Biochemist: The target is a large polyvalent protein-associated domain-containing protein from an unclassified Campylobacter.

Target sequence: MSLKNKLITNKNNNLKALITNSTIGKISSTKAIEKSLKNGFSEIEHFRTGKHLKELFENAILISENKDKNINIFRFNSNFIINDKNANALLTLKQIIDKDKNVIYSLELENLTSSL

Starting nanobody, numbered sequentially along the chain: QVQLVESGGGLVQAGGSLRLACIASGRTSSIYAMAWFRQAPGKEREFVAAILWNTGTTYYGESVKGRFTISRDNAKNTVYLQMNRLKPEDTAVYFCAAATTYSIDPDRPSNYDFWGQGTQVTVSS

Here is the predicted structure of the unmutated complex.
Amino acid sequence: MSLKNKLITNKNNNLKALITNSTIGKISSTKAIEKSLKNGFSEIEHFRTGKHLKELFENAILISENKDKNINIFRFNSNFIINDKNANALLTLKQIIDKDKNVIYSLELENLTSSL
Amino acid sequence: QVQLVESGGGLVQAGGSLRLACIASGRTSSIYAMAWFRQAPGKEREFVAAILWNTGTTYYGESVKGRFTISRDNAKNTVYLQMNRLKPEDTAVYFCAAATTYSIDPDRPSNYDFWGQGTQVTVSS
Repeated sequence: MSLKNKLITNKNNNLKALITNSTIGKISSTKAIEKSLKNGFSEIEHFRTGKHLKELFENAILISENKDKNINIFRFNSNFIINDKNANALLTLKQIIDKDKNVIYSLELENLTSSL
Repeated sequence: QVQLVESGGGLVQAGGSLRLACIASGRTSSIYAMAWFRQAPGKEREFVAAILWNTGTTYYGESVKGRFTISRDNAKNTVYLQMNRLKPEDTAVYFCAAATTYSIDPDRPSNYDFWGQGTQVTVSS
């Protein structure tokens, strides 16, 4: 709710992203939760990761840039520690075009994996 | 190896202010975050505040939110803790800590690799 108009800037390449209703909805989905569970993270750890997407994106490293039907998709890796475990967040930026034709990106947590 | 030296502690009357500084030296390029913790006699170490080195993002313990401000000067490898409206319950040894990896849990002492020796803050009534 209060995340509107909060642009988050990646410090490595200056791309900007928003936390949107889609961001929150995807984190809360059964599919996303089950994926994190399969990767060895609890439901609590999954939601705690989602709560910190701002910090995770700010220092994330771009790993790929693709286009799908004229929509840019960027993927980032972000390494971090949660509950004394080394983890990686795979973050996706999906392009949104607003009414003023500005290019804006919605931030998504695509995958949460262990990193050794 | 990172070494941390705190300064700025002392005796102050309730309602007063103090500013703590923590100077980092050694392999400071590895620092991801710095934090302040405090410990009163007979109590567990309590999280006070943390700051991420690259982004400037700050975190505060509930007991100090709105009264204390953490800030940084990356050029001097120094972190500051401005403490306003001090209360007798703020009396403690204040420790500076540094971490080399981002942790989603900034309030856990186990996530900090390097610690200073501490500086005493005493708030009289």

Structural biologist: Every gain, loss or lack of change described here, like every structure, is computed rather than measured.

Biochemist: What happens with the nanobody mutations Y32->W in CDR1 and L52->F in CDR2?

Structural biologist: This candidate ranks worse. Both side chains grow, but neither it nor the starting nanobody can be placed reliably on the target, so contacts offer no explanation.

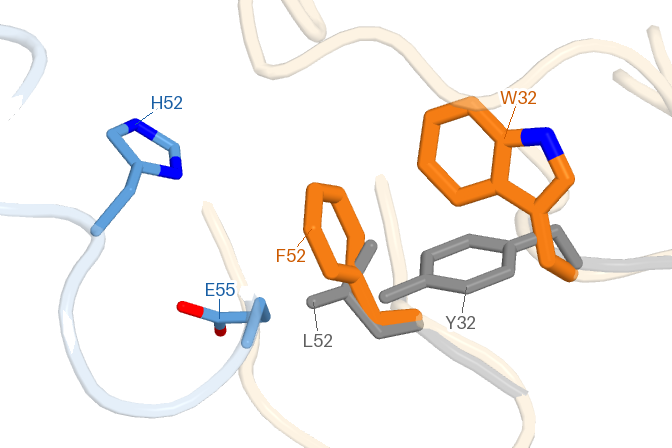
L52->F and Y32->W are overlaid near target H52 and E55, with old side chains gray, new ones orange and target residues blue. Here and below, any dashes link polar atoms that lie close in one sampled model; the text counts only contacts that most of the models share.

Biochemist: What about Y32->H with N54->E in CDR2, plus Y102->T and S103->I in CDR3?

Structural biologist: It comes out behind in the prediction. Its placement is also uncertain, leaving the cause open. The starting nanobody remains the parent sequence.

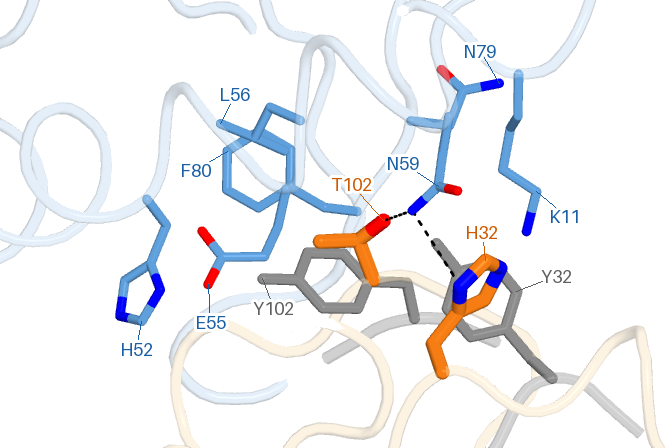
Y102->T and Y32->H are shown with target H52, E55, N59 and F80.

Biochemist: And T101->I alone, in CDR3?

Structural biologist: That is expected to enhance affinity. A defined binding mode emerges, with nanobody I101 against the target strand at N79, F80 and I81. Exchanging a hydroxyl for more hydrocarbon probably suits this largely nonpolar patch. This becomes the parent sequence.

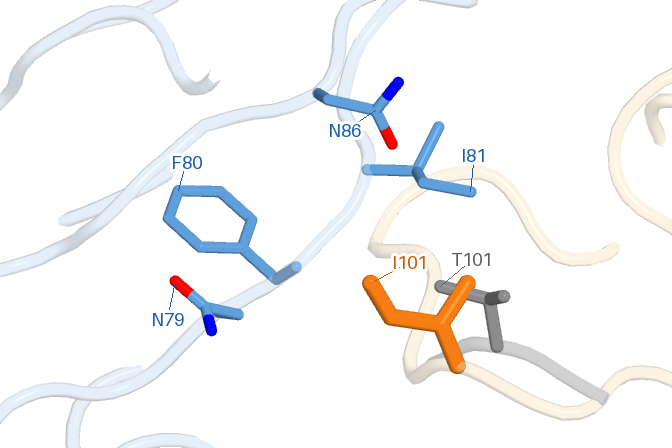
T101->I is shown beside target N79, F80, I81 and N86.

Biochemist: How does T57->S in CDR2 fare with Y102->W?

Structural biologist: It ranks far worse. In the parent sequence, T57 only grazes target E55, whereas Y102 hydrogen-bonds to target H52, rests against E55, L56 and F80, and pairs backbones with I81. The defined placement now disappears. Tryptophan may be too bulky, though neither mutation is isolated.

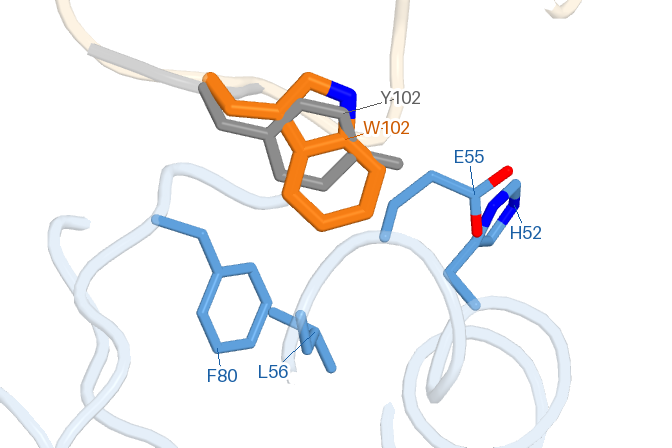
Y102->W is shown among target H52, E55, L56 and F80.

Biochemist: What about Y32->T, G56->E, T57->S and I104->L, spanning all three loops?

Structural biologist: They come out ahead in the prediction, and all four enter the parent sequence. Nanobody position 32 loses its contact with target N59, position 56 still has no stable partner, and position 57 still grazes target E55. Like isoleucine, nanobody L104 nestles against target R48, H52, F80 and I82, with its backbone hydrogen-bonded to R48 and I81. These contacts don't explain the gain.

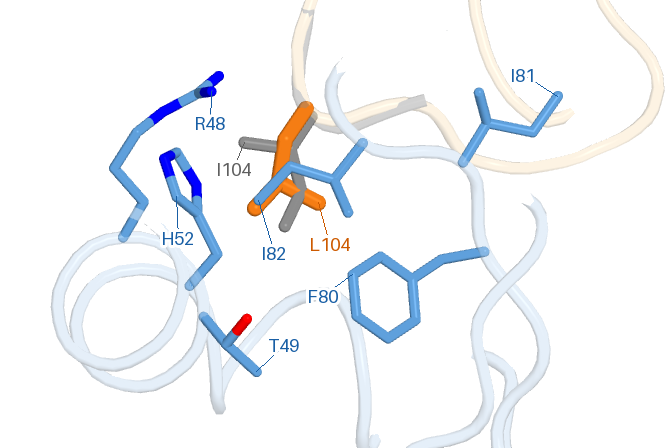
I104->L is shown with target R48, H52, F80 and I82.

Biochemist: What does S103->G do?

Structural biologist: It is expected to reduce affinity sharply. Nanobody S103 only brushes target I81, yet with glycine the complex becomes uncertain. Extra flexibility may unsettle the neighboring residues, both of which pair backbones with target I81.

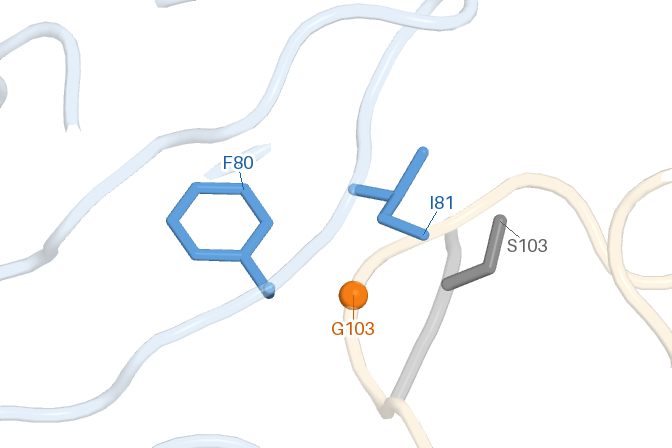
S103->G is overlaid on the parent complex near target F80 and I81.

Biochemist: And T55->L in CDR2 with L104->S?

Structural biologist: That pair ranks far worse and has no reliable placement. Nanobody T55 lies against target K54 and E55, charged surroundings that may disfavor leucine. At nanobody position 104, small, polar serine probably cannot cover target F80 and I82. Either could be responsible.

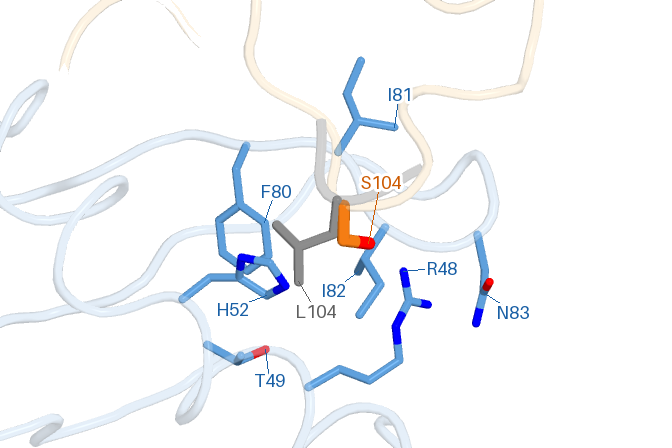
L104->S is overlaid on the parent complex near target R48, H52, F80 and I82.

Biochemist: Suppose L104->S comes with its CDR3 neighbor D105->H.

Structural biologist: The candidate falls far behind in the prediction, again without a defined binding mode. Nanobody D105 forms a salt bridge with target R48 and a hydrogen bond to the backbone of N83. Histidine removes the negative charge, plausibly compounding the loss of leucine.

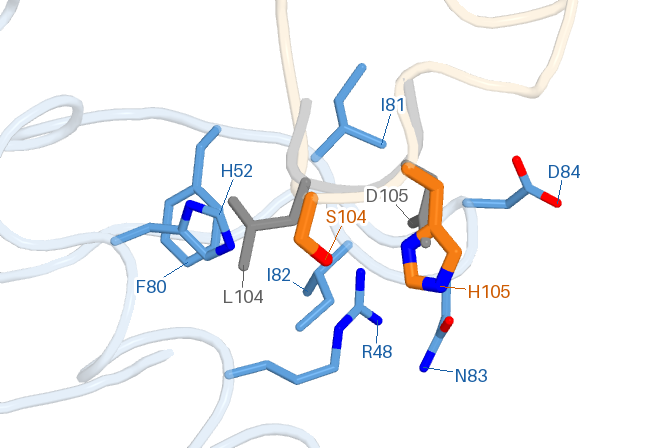
L104->S and D105->H are overlaid on the parent complex near target R48, I82 and N83.

Biochemist: What about A33->P in CDR1 and T100->K in CDR3?

Structural biologist: Together they are expected to enhance affinity greatly, and both join the parent sequence. Neither position touches the target consistently, before or after. Elsewhere, nanobody W53 gains contacts with target K11 and E55 and a hydrogen bond to E58, while nanobody N54 loses one to target N59. The benefit looks indirect, perhaps through loop shape, and cannot be assigned to either mutation.

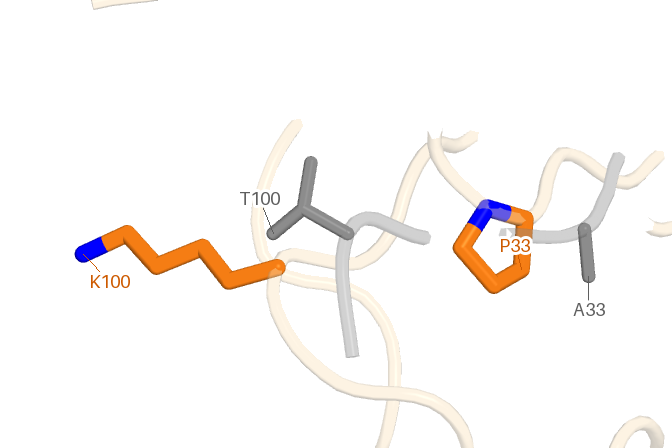
A33->P and T100->K are shown with no target residue near enough to draw.

Biochemist: How does L52->K compare?

Structural biologist: It ranks far worse. Lysine lies against target E55, as leucine does, without forming a salt bridge. Nanobody E56 gains one with target K54, but hydrogen bonds from nanobody W53 to target E58 and from nanobody S103 to the target I81 backbone vanish. A charge here may disturb the surrounding fit.

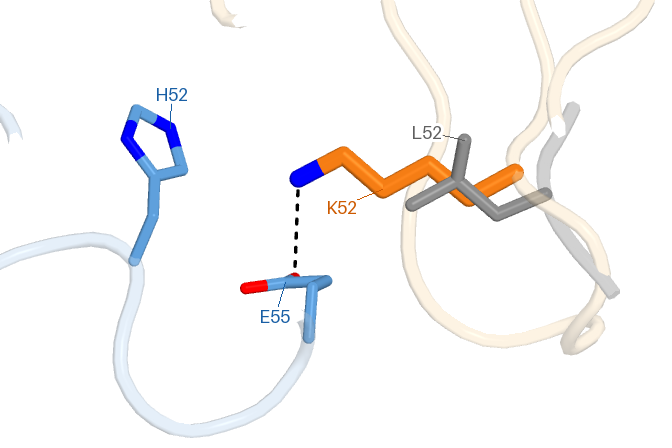
L52->K is shown beside target H52 and E55.

Biochemist: And I101->V, Y102->Q, S103->D and D105->S, all in CDR3?

Structural biologist: They come out far behind in the prediction, with no dependable placement. Valine offers less surface to target F80 and I81, glutamine lacks the ring that meets E55 and L56, aspartate puts charge beside I81, and serine cannot form a salt bridge with R48. Any of these could contribute.

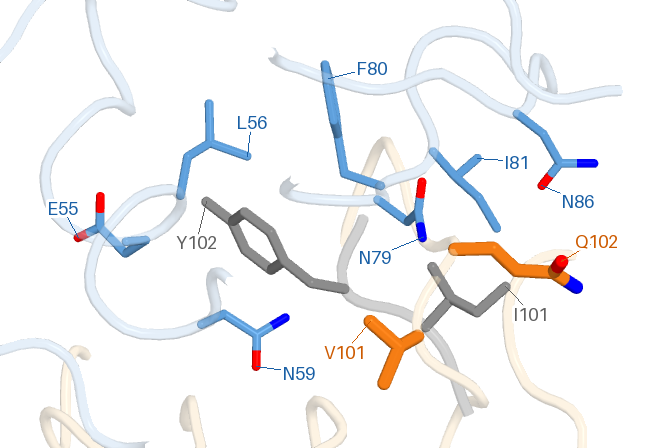
Y102->Q and I101->V are overlaid on the parent complex near target E55, L56, F80 and I81.

Biochemist: What about K100->E, L104->K, D105->S and P106->A in that loop?

Structural biologist: These are expected to reduce affinity substantially, and the nanobody sits differently. Its E100 takes over the salt bridge to target R48, its K104 merely skims target E55, and its S105 hydrogen-bonds to target K11 and N59. Its position 106 stays unengaged. The new polar contacts apparently cannot replace the leucine packing and backbone bonds.

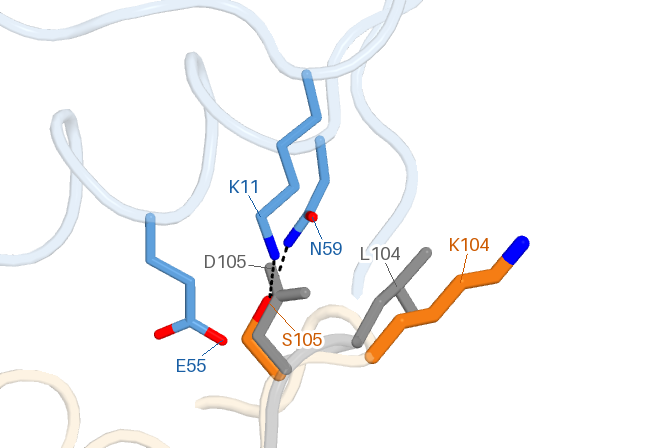
L104->K and D105->S are overlaid in the candidate's complex near target K11, E55 and N59.

Biochemist: How about Y59->R in CDR2 with Y102->F?

Structural biologist: The pair ranks far worse. Nanobody F102 keeps tyrosine's packing and backbone pairing but loses the hydrogen bond to target H52. That suggests the hydroxyl matters, although nanobody R59 also adds a charge and loses a faint contact with target E55.

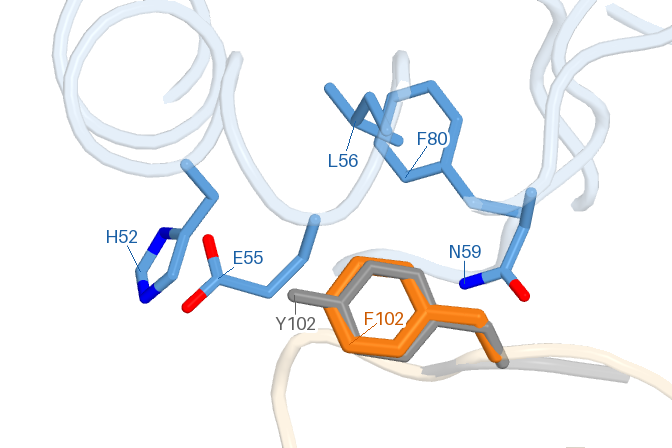
Y102->F is shown with target H52, E55 and L56.

Biochemist: And S30->L in CDR1 with D105->Q?

Structural biologist: That lands far behind in the prediction. Nanobody position 30 has no lasting contact either way. Its Q105 hydrogen-bonds to target N83 but lacks the salt bridge to R48, and its W53 loses contact with target E55 and the bond to E58. The missing charge is a plausible cause, though not an isolated one.

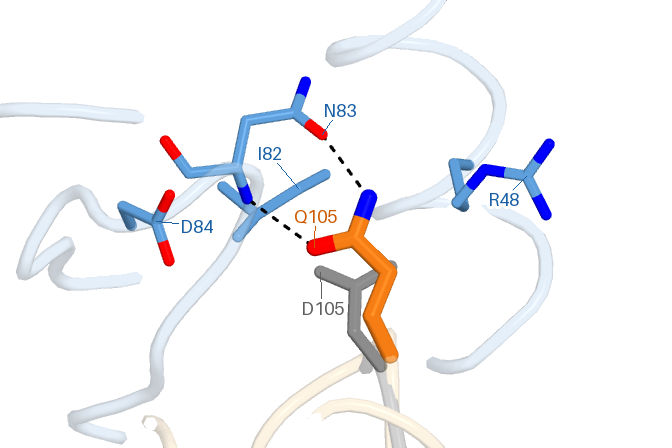
D105->Q is shown with target R48, I82, N83 and D84.

Biochemist: What does L104->M do alone?

Structural biologist: It is expected to reduce affinity markedly. Methionine keeps leucine's contacts and also reaches target T49 and L56, while nanobody E56 and S57 gain interactions with target K54 and E55, respectively. However, nanobody S103 loses its packing and hydrogen bond with target I81. The longer, more flexible chain may shift the loop, so extra contacts need not mean a better fit.

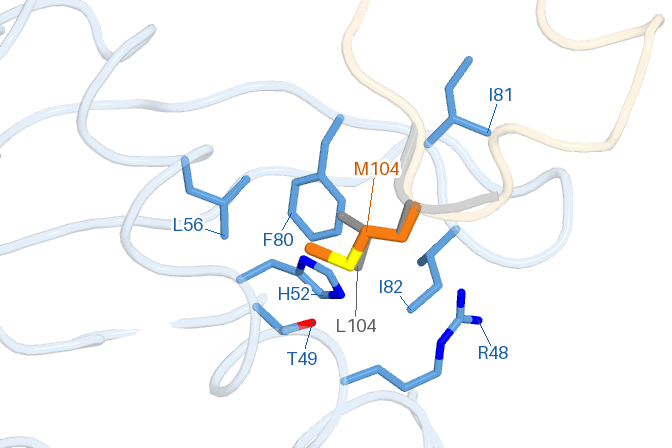
L104->M is shown among target R48, T49, H52, L56, F80 and I82.

Biochemist: What about N54->L with the CDR3 mutations I101->L, Y102->K and R108->T?

Structural biologist: This ranks far worse and cannot be placed reliably. It removes the nanobody side chains that hydrogen-bond to target E58 and H52, reshapes the one against F80 and I81, and gives up nanobody R108's salt bridge with target D84. Their separate costs are unknown.

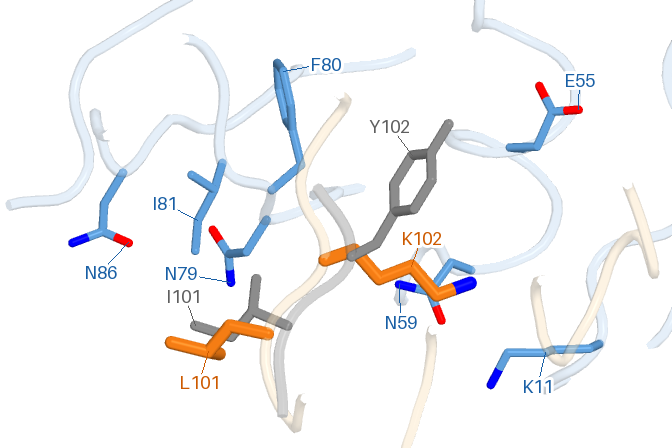
Y102->K and I101->L are overlaid on the parent complex near target E55, F80 and I81.

Biochemist: And I101->F, S103->G, L104->I and R108->K?

Structural biologist: They finish far behind in the prediction, with the binding mode unresolved. Lysine preserves the charge facing target D84, but both hydrophobic side chains beside target F80 change shape. Glycine removes serine's bond to target I81 and is a suspect, given its earlier result alone.

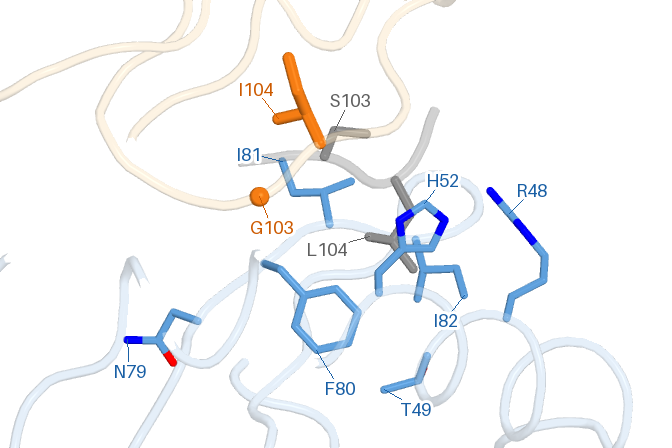
L104->I and S103->G are overlaid on the parent complex near target H52, F80, I81 and I82.

Biochemist: What happens with N54->R?

Structural biologist: It is expected to reduce affinity strongly. Nanobody N54 hydrogen-bonds to target E58, whereas arginine leaves no well-defined complex. Despite complementing that glutamate's charge, it may be too long, or be repelled by nearby target K11 and K54.

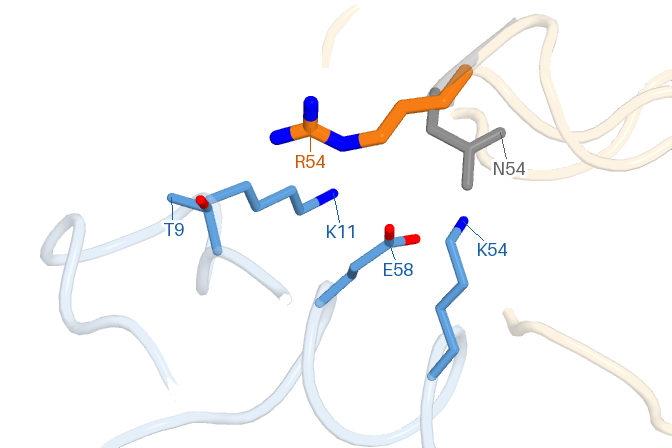
N54->R is shown with target T9, K11, K54 and E58.

Biochemist: Which candidate is best overall?

Structural biologist: The one carrying Y32->T, A33->P, G56->E, T57->S, T100->K, T101->I and I104->L. It ranks far better than the start and has a confidently predicted interface.

Its sequence: QVQLVESGGGLVQAGGSLRLACIASGRTSSITPMAWFRQAPGKEREFVAAILWNTESTYYGESVKGRFTISRDNAKNTVYLQMNRLKPEDTAVYFCAAAKIYSLDPDRPSNYDFWGQGTQVTVSS

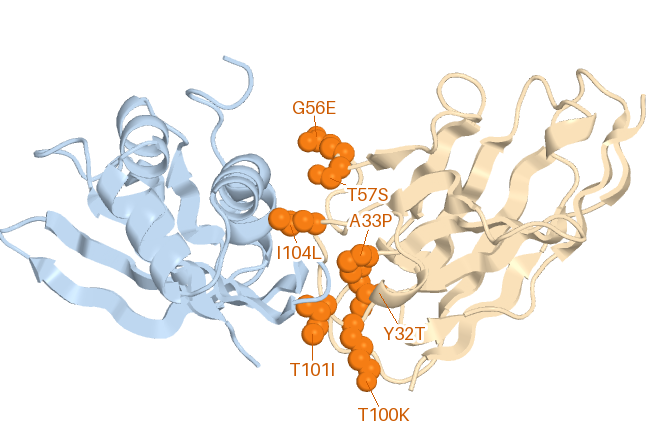
The whole complex shows the target in pale blue, the nanobody in pale orange and the mutated side chains as orange spheres.

Biochemist: So what does this target want from a binder?

Structural biologist: The predictions favor a CDR3 that pairs backbones with the target strand at I81. Nanobody I101 and L104 provide aliphatic packing around target F80, while its Y102 supplies a ring against target E55 and L56 and a hydroxyl for H52. Its small, polar S103 bonds to target I81, and its D105 and R108 complement the charges of target R48 and D84.

In CDR2, they favor uncharged side chains along the target helix at E55 and E58: nanobody L52 and W53 for packing, and W53, N54 and S57 for hydrogen bonds. They also favor keeping nanobody P33 and K100 together, despite their lack of direct contact.

They disfavor lysine at nanobody position 52, arginine at 54, glycine at 103 and methionine at 104. Replacing nanobody Y102 or D105, or making position 104 polar, also looks costly, though that evidence comes only from combined mutations.